Target, a DUF342 domain-containing protein from Enterococcaceae: MGNKNEQERSRNNRLISEKERNIDELSDDRRKLEDSLLFLNDHLQRGYRSLTSINEEDLRDGDHETLRLQRMNEEQEQLFHRHLQETEEEVLESYRSQRKVLDGEIEKLHKKRSEIPWD

Starting nanobody (VHH), numbered sequentially along the chain: DVQLVESGGGLVQPGGSLRLSCAYSGSILFIKAMDWYRQAPGKERELVAGIRGFNTNYADSTNYADSVKGRFTISRDSAKNTVYLQMNSLKPEDTAVYYCNAEKSLGRFTSNYWGQGTQVTVSS

A model of the two together, with the target as the first chain:
């Protein structure tokens, strides 16, 4: 009779631990995505800086086509960074949504455990 | 997209100390720098202290206005997403609303986000 309540508490604790591991996996996945975004942001900045340097001689000569190309490159750079920001927000929202579900499940398991009689 | 909440202001006697906190949240991944500014009534907003090094392997880099060097210390706790301003040896001239600012950098493009401020009053 006391063993049945202890077995139920043990089972409940195991389920809580499983959900906590799922949170750790979720956090790791988020971190990997964030590292990729930081890497991409750095490399895009380097790439567009290089394009600016390549065009710089022709801009000194007042070349109209080089000026137009430089403006197109600047517009594309802004679009990429807007997409990076949108992706960051999507990663954050996905994490929050999945975390809310796991936290709710853990809360229910804690409540269930607190209702198990002590012998 | 970045939210900043300042706290820790108040009334203090000259020579006293306060610690301000700035909690930051939201889309914080690309924050590169955070600063404290202050604005006294009828004055322009002025930089007080700054901290840089977010999301790098290097130690934080800090800077201070001449008027606060040796008295104020900026620091952060990344686990709590909070930047602090420890203010020691406070003077009546330090009376101002203190604002937290976060600089978000996406490539060469920067955005600045501001908190609503916290009042610090040093009464003689």
């Amino acid at each position: 009779m006391g063993n049945k309540n202890e077995q139920e508490r043990s089972r409940n604790n195991r389920l809580i631990s499983e959900k906590e591991r799922n949170i750790d996996e979720l956090s790791d996945d988020r971190r990997k995505l964030e590292d990729s975004l930081l890497f991409l942001n750095d490399h895009l900045q380097r790439g567009y800086r290089s394009l600016t340097s390549i065009n710089e001689e022709d801009l000194r000569d007042g070349d109209h086509e080089t000026l137009r190309l430089q403006r197109m490159n600047e517009e594309q750079e802004q679009l990429f960074h807007r997409h990076l920001q949108e992706t960051e927000e999507e990663v954050l929202e996905s994490y929050r949504s999945q975390r809310k579900v796991l936290d709710g499940e853990i809360e229910k398991l804690h409540k269930k455990r607190s209702e198990i009689p002590w012998d | 997209d970045v939210q900043l909440v300042e706290s820790g202001g108040g009334l203090v006697q000259p020579g006293g100390s306060l610690r301000l906190s700035c909690a930051y949240s939201g889309s914080i991944l690309f924050i590169k720098a955070m600063d404290w500014y202050r604005q006294a009534p009828g004055k322009e907003r002025e930089l007080v202290a700054g901290i840089r090094g977010f999301n790098t392997n290097y130690a934080d880099s800090t800077n201070y206005a001449d008027s606060v060097k040796g008295r104020f210390t900026i620091s952060r706790d990344s686990a709590k997403n909070t930047v602090y301003l420890q203010m020691n040896s406070l003077k009546p001239e330090d009376t101002a609303v203190y604002y937290c600012n976060a600089e978000k950098s996406l490539g060469r493009f920067t955005s600045n986000y501001w908190g609503q401020g916290t009042q610090v009053t040093v009464s003689s």

All structures and outcomes were computational predictions, and none was tested experimentally.

## Variant 1

The binder mutations p.Leu29Ser + p.Lys104Val altered two loops. In CDR1, Leu29 had rested against target Glu34, Leu37, Leu38 and Glu88, hydrogen-bonding to Glu88 through its backbone. In CDR3, Lys104 had formed a salt bridge with the same glutamate. Applied to the starting design, the pair was predicted to disfavor binding strongly. The nanobody could no longer be placed reliably, and the starting design remained the running best. Loss of the nonpolar contact, the charge pair or both may have been responsible.

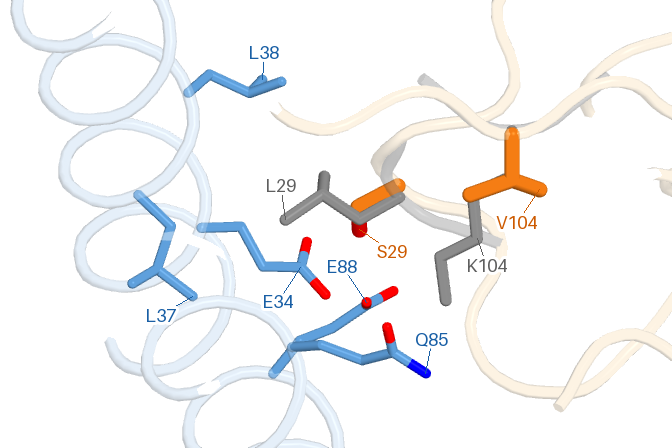
Binder p.Leu29Ser + p.Lys104Val overlaid on the earlier pose, with old side chains in gray, new ones in orange, and target Glu34, Leu37, Leu38, Gln85 and Glu88 in blue. Only one of the repeated predictions is pictured each time, with dashes for its possible hydrogen bonds; only those that persist from model to model count as bonds in the text.

## Variant 2

The mutation p.Gly26Met added a side chain in CDR1, where the binder's glycine had only grazed target Leu92 and Arg96. This variant fell far short of the running best in predicted binding. No dependable binding mode emerged, suggesting that the loop needed glycine's small size or backbone freedom.

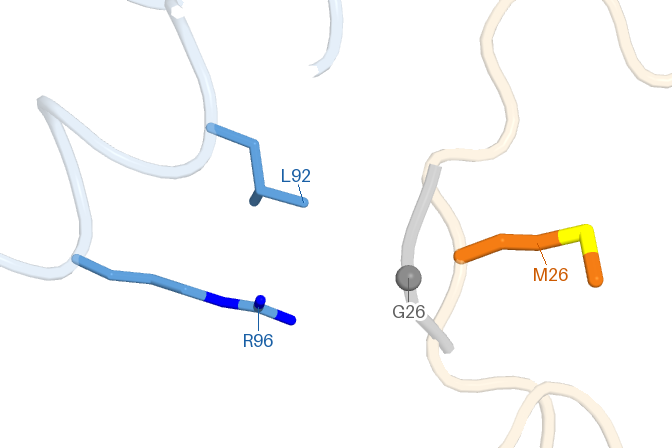
Binder p.Gly26Met overlaid on the earlier pose, beside target Leu92 and Arg96.

## Variant 3

The pair p.Leu29Pro + p.Phe109Lys replaced binder Leu29, which had contacted target Glu34, Leu37, Leu38 and Glu88, and CDR3 Phe109, which had lain against target Glu77 and Gln78. On this prediction, the mutations would make binding much weaker. The modelled complex was too uncertain to assign contacts. Proline lacks the backbone NH with which to donate a hydrogen bond to Glu88, and lysine lacks an aromatic face, so either mutation could have contributed.

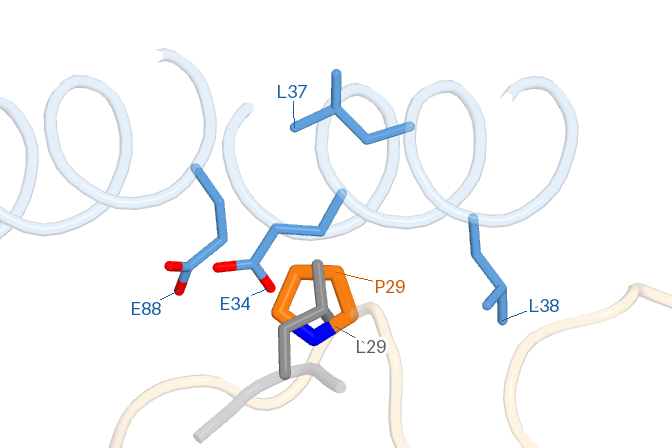
Binder p.Leu29Pro with target Glu34, Leu37, Leu38 and Glu88.

## Variant 4

The mutations p.Ser27Glu + p.Leu106Phe changed CDR1 Ser27, in marginal contact with target Glu88, Glu89 and Leu92, and CDR3 Leu106, which had packed against target His81 and Gln85. The predicted outcome was a gain of affinity, and both mutations were carried forward.

Phe106 kept the leucine's contacts and also reached target Leu84. Glu27 settled against Glu88 and Glu89 despite their like charges, while binder Asp1 no longer lay close to Glu89. Added packing may have outweighed the new repulsion, but neither mutation could be credited alone.

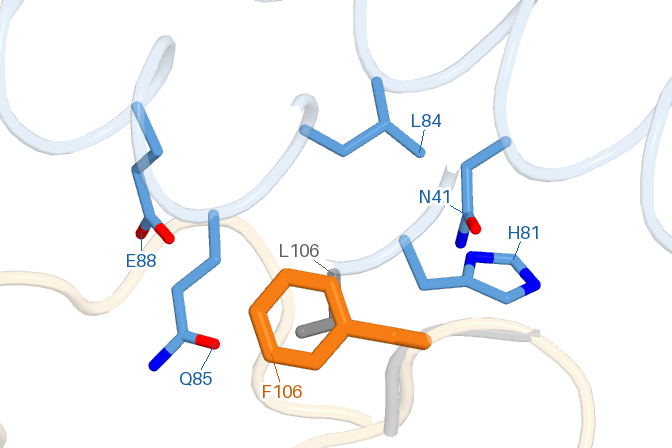
Binder p.Leu106Phe with target Asn41, His81, Leu84, Gln85 and Glu88.

## Variant 5

The mutation p.Lys104His replaced the binder lysine that had paired with target Glu88. Applied to the running best, it was computed to disfavor binding heavily. No credible docking remained. Histidine, shorter and mostly uncharged at neutral pH, probably could not sustain the salt bridge.

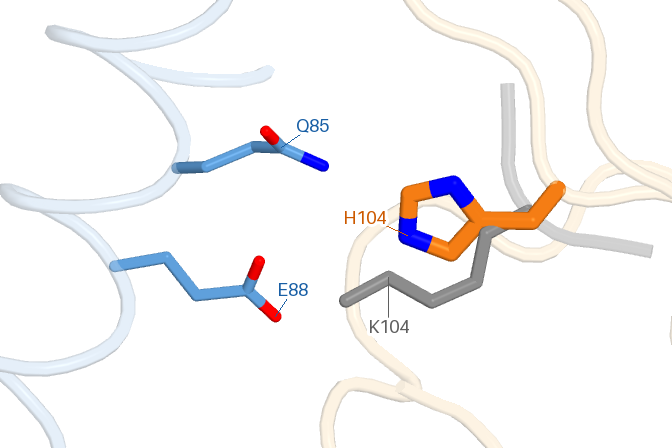
Binder p.Lys104His with target Gln85 and Glu88.

## Variant 6

The pair p.Gly26Asp + p.Ser105Tyr enlarged two binder residues that had made only light contact, Gly26 with target Leu92 and Arg96, and CDR3 Ser105 with target Asn41. The resulting binder greatly underperformed the running best in modelled binding. Its position on the target was unresolved. Either side chain might have distorted its loop, and their effects could not be separated.

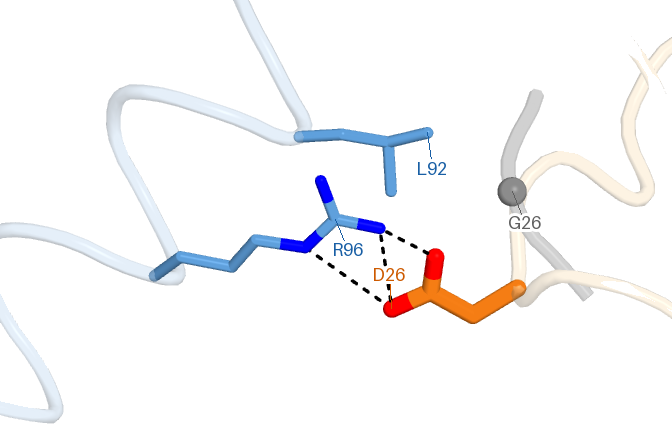
Binder p.Gly26Asp with target Leu92 and Arg96.

## Variant 7

With p.Lys104Tyr, an aromatic residue replaced the binder's salt-bridge partner for target Glu88. The prediction indicated that binding would be much weaker. No trustworthy complex was obtained. Tyrosine can donate a hydrogen bond but carries no positive charge, so this result, like that for histidine, pointed to a need for the charge pair.

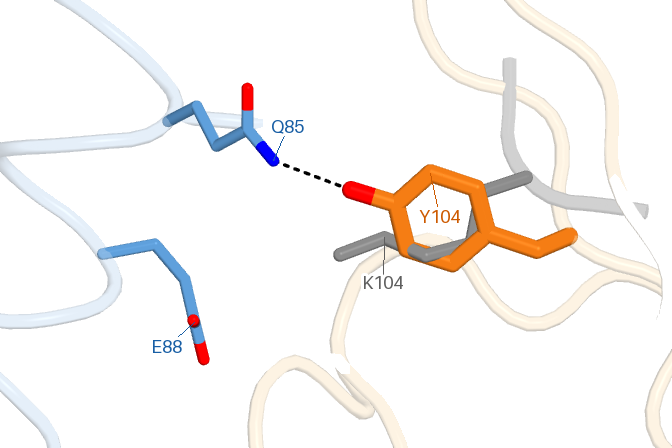
Binder p.Lys104Tyr with target Gln85 and Glu88.

## Variant 8

The mutation p.Gly26Lys placed a long, cationic side chain where the binder had brushed target Leu92 and Arg96. The computed outcome was a large loss of affinity, with no well-defined binding mode. Repulsion from Arg96 was possible, but the similar result with neutral methionine suggested that losing glycine was itself the problem.

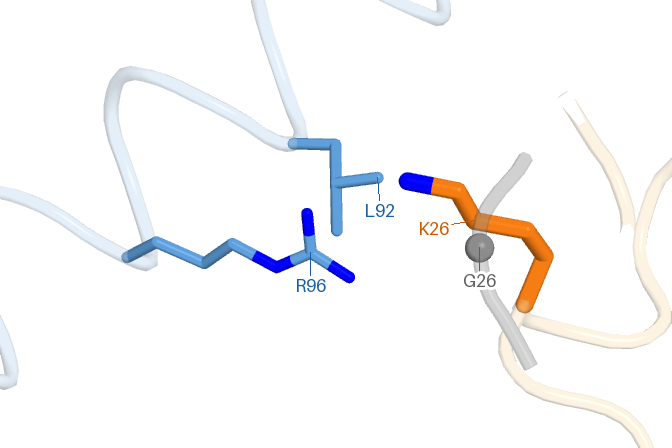
Binder p.Gly26Lys overlaid on the earlier pose, beside target Leu92 and Arg96.

## Variant 9

In p.Phe106Asn, a small polar amide replaced the binder ring that had covered target His81, Leu84 and Gln85. Introduced into the running best, it was predicted to disfavor binding.

Asn106 only skimmed His81 and Gln85. Binder Gly107 lost its backbone hydrogen bond to target Asn41, and binder Arg108 and Phe109 lost their packing against target Glu77, although binder Phe30 gained contact with Leu84. A hydrophobic residue at position 106 thus appeared to help seat the neighboring stretch of CDR3.

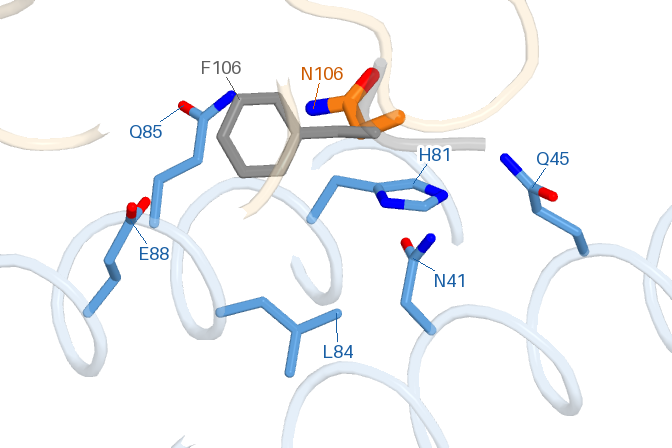
Binder p.Phe106Asn with target residues including His81, Leu84 and Gln85.

## Variant 10

The mutation p.Gly107Leu changed a CDR3 residue whose only contact had been a backbone hydrogen bond to target Asn41. The binder carrying it outperformed the running best in predicted binding and took its place.

Leu107 retained that bond and added another from its backbone to target Gln45. It also nestled among target Asn41, Leu44, Gln45, Glu77, Phe80, His81 and Leu84. The leucine probably filled a partly hydrophobic space between two helical segments that glycine had left empty.

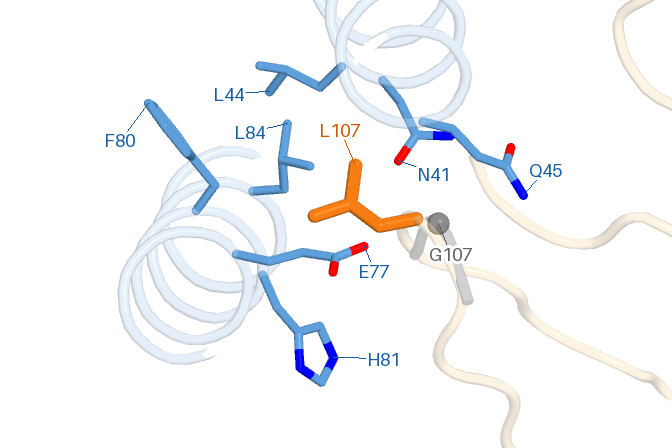
Binder p.Gly107Leu with target Asn41, Leu44, Gln45, Glu77, Phe80, His81 and Leu84.

## Variant 11

The mutation p.Leu107Arg replaced the new binder leucine, whose neighbors had included target Leu44, Glu77, Phe80 and Leu84. On this prediction, binding would be far weaker. The nanobody had no reliable placement. Even with Glu77 nearby, a long, charged side chain was probably costly to bury among the nonpolar residues.

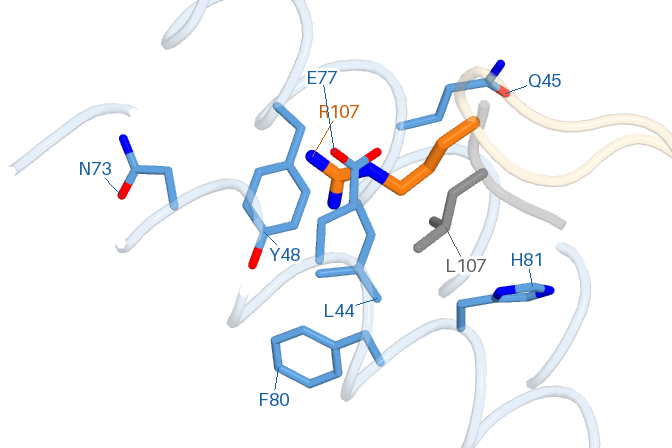
Binder p.Leu107Arg overlaid on the earlier pose, among target Leu44, Gln45, Tyr48, Asn73, Glu77, Phe80 and His81.

## Variant 12

The mutation p.Thr56Ser removed a methyl group from a CDR2 residue that had made no persistent contact with the target. The predicted outcome was essentially no change in affinity, and the running best kept its threonine. Serine likewise made no lasting contact, consistent with a position outside the interface.

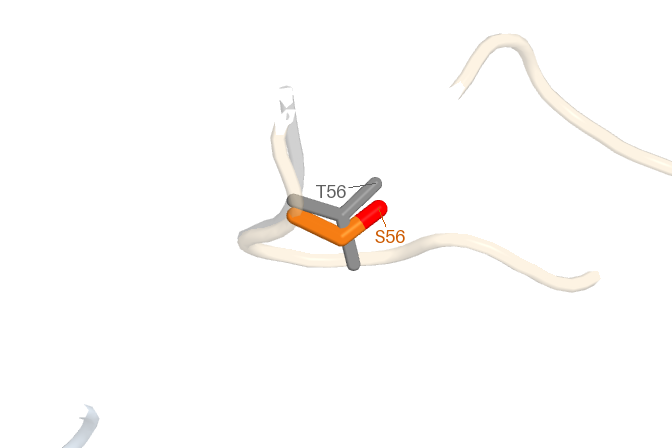
Binder p.Thr56Ser, with no target residue near enough to be drawn.

## Variant 13

The pair p.Glu27Ser + p.Phe109Arg reverted binder Glu27, which had lain against target Glu88 and Glu89, and replaced binder Phe109, by then touching target Glu77, Gln78 and His81. Applied to the running best, the mutations were expected to disfavor binding strongly. No interface could be assigned with confidence. Because Ser27 had been compatible with the starting complex, loss of the aromatic ring was a plausible cause, although it was not tested alone.

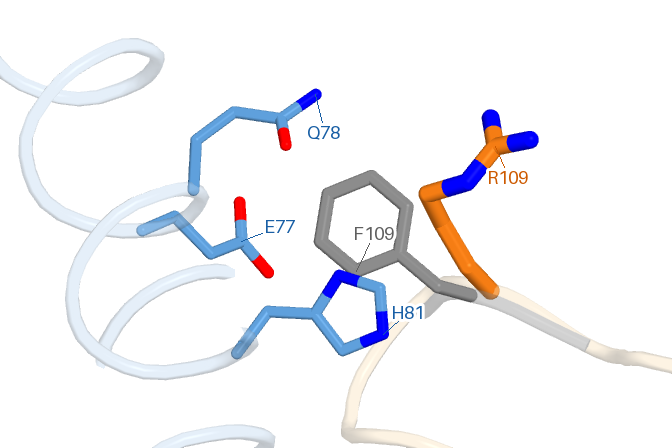
Binder p.Phe109Arg overlaid on the earlier pose, beside target Glu77, Gln78 and His81.

## Variant 14

The mutations p.Ser105Arg + p.Leu107Val altered binder Ser105, which had lightly touched target Asn41, and binder Leu107, which had sat between the target helices and hydrogen-bonded to Asn41 and Gln45. This binder ranked far below the running best in predicted binding.

Arg105 found no stable partner, while Val107 contacted only target Glu77 and lacked both hydrogen bonds. The shorter, β-branched valine may have been unable to fill the leucine's site, though the arginine could also have disturbed the loop.

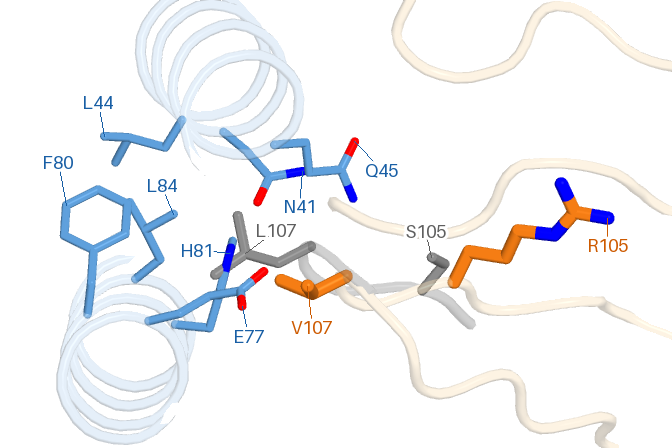
Binder p.Ser105Arg + p.Leu107Val with target Asn41, Leu44, Gln45, Glu77, Phe80, His81 and Leu84.

## Variant 15

In p.Phe106Ile, a branched aliphatic side chain replaced the binder ring that had rested on target His81, Leu84 and Gln85. According to the prediction, binding would be stronger, and this variant became the running best.

Ile106 preserved all three contacts, and binder Arg108 gained a backbone hydrogen bond to target Glu77. Aromaticity therefore seemed unnecessary here, and the more compact hydrophobe may have let CDR3 settle more closely.

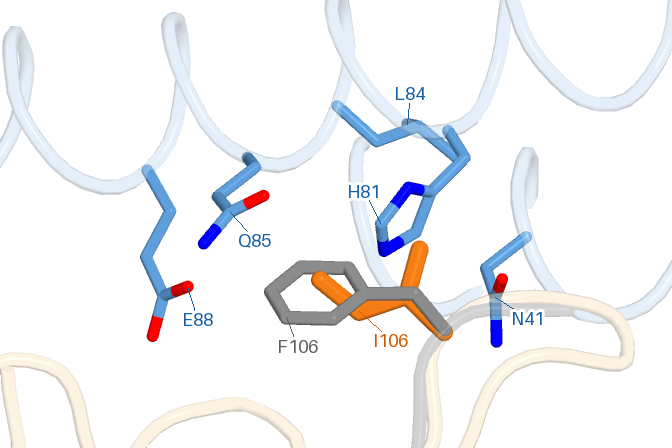
Binder p.Phe106Ile with target Asn41, His81, Leu84, Gln85 and Glu88.

## Variant 16

The mutation p.Gly26Glu introduced an acidic side chain where the binder had scarcely reached target Leu92 and Arg96. The modelled outcome was a loss of affinity.

Glu26 packed against Leu92 and formed a salt bridge with Arg96. Binder Glu27, however, lost its packing against target Glu88 and Glu89, along with its like-charge approach to Glu88. Replacing glycine apparently rearranged CDR1, at a cost that the salt bridge may have offset only in part.

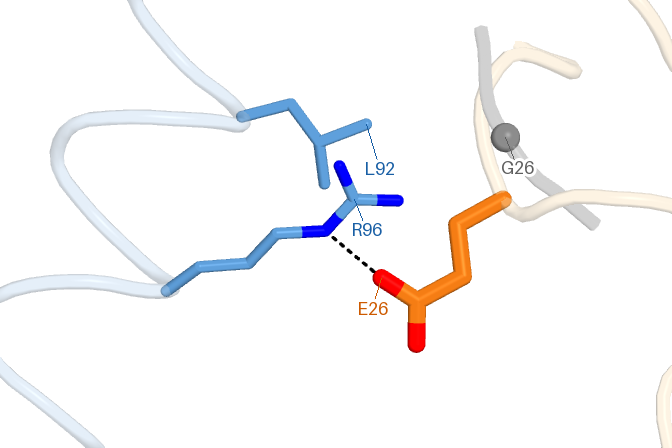
Binder p.Gly26Glu with target Leu92 and Arg96.

## Variant 17

The mutation p.Gly26Tyr placed a ring at the same binder position, previously in faint contact with target Leu92 and Arg96. Applied to the running best, it was predicted to disfavor binding sharply. Tyr26 leaned on Leu92, but binder Glu27 no longer packed against target Glu88, and its charge moved away from Glu88 and Glu89. Again, a local contact seemed to come at the expense of the loop's conformation.

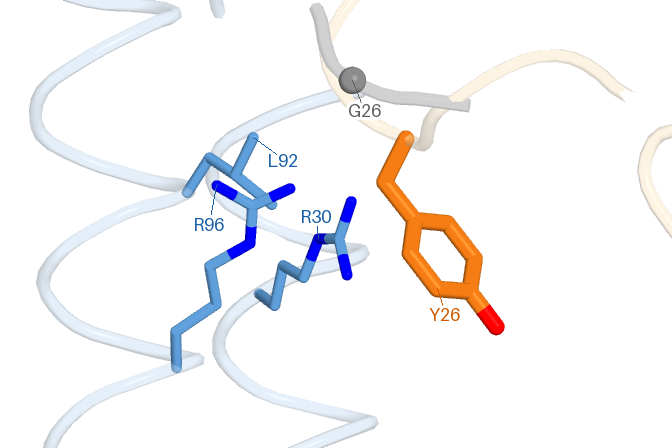
Binder p.Gly26Tyr with target Arg30, Leu92 and Arg96.

## Final design

The overall best was variant 15, which carried p.Ser27Glu + p.Leu106Ile + p.Gly107Leu relative to the start. It was predicted to bind far better than the starting nanobody, through a confidently modelled interface.

Final sequence: DVQLVESGGGLVQPGGSLRLSCAYSGEILFIKAMDWYRQAPGKERELVAGIRGFNTNYADSTNYADSVKGRFTISRDSAKNTVYLQMNSLKPEDTAVYYCNAEKSILRFTSNYWGQGTQVTVSS

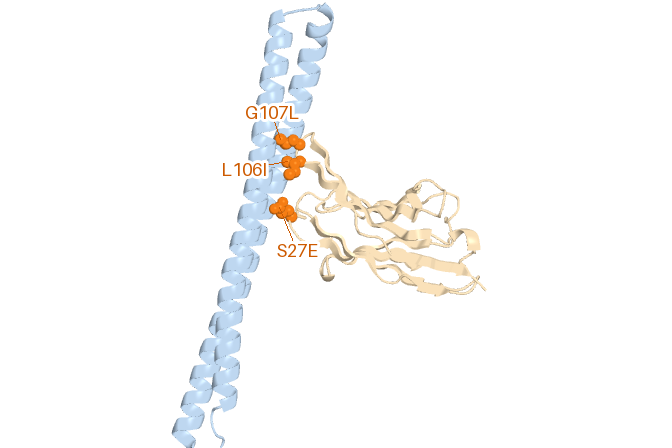
The final complex, with the target in pale blue, the binder in pale orange and side chains that differ from the start as orange spheres.

The predictions favored a binder that covered the target's helices with hydrophobic side chains from CDR1 and CDR3, supported by backbone hydrogen bonds and salt bridges. In CDR3, they preferred leucine at position 107, reaching target Leu44, Phe80 and Leu84, and a hydrophobe at 106, best of all isoleucine, against target His81, Leu84 and Gln85. Binder Lys104 and Arg108 paired with target Glu88 and Glu77, respectively, and binder Phe109 covered target Glu77, Gln78 and His81.

In CDR1, the favored design kept Gly26, with Leu29 and Phe30 against target Leu37 and Leu38, and the backbones of Ile28 and Leu29 bonded to target Glu88. CDR2 Asn55 also touched target Leu38. Binder Glu27 was accommodated beside acidic residues but was never shown to help alone, and the roles of binder Ile28, Phe30, Asn55 and Arg108 rested on contacts only.

The predictions argued against every replacement tried for binder Gly26, even those that added contacts, and against removing the charge at 104, placing a small polar residue at 106 or burying arginine at 107. Replacing binder Leu29 or Phe109, enlarging Ser105 and using valine at 107 were also disfavored, although only in paired mutations.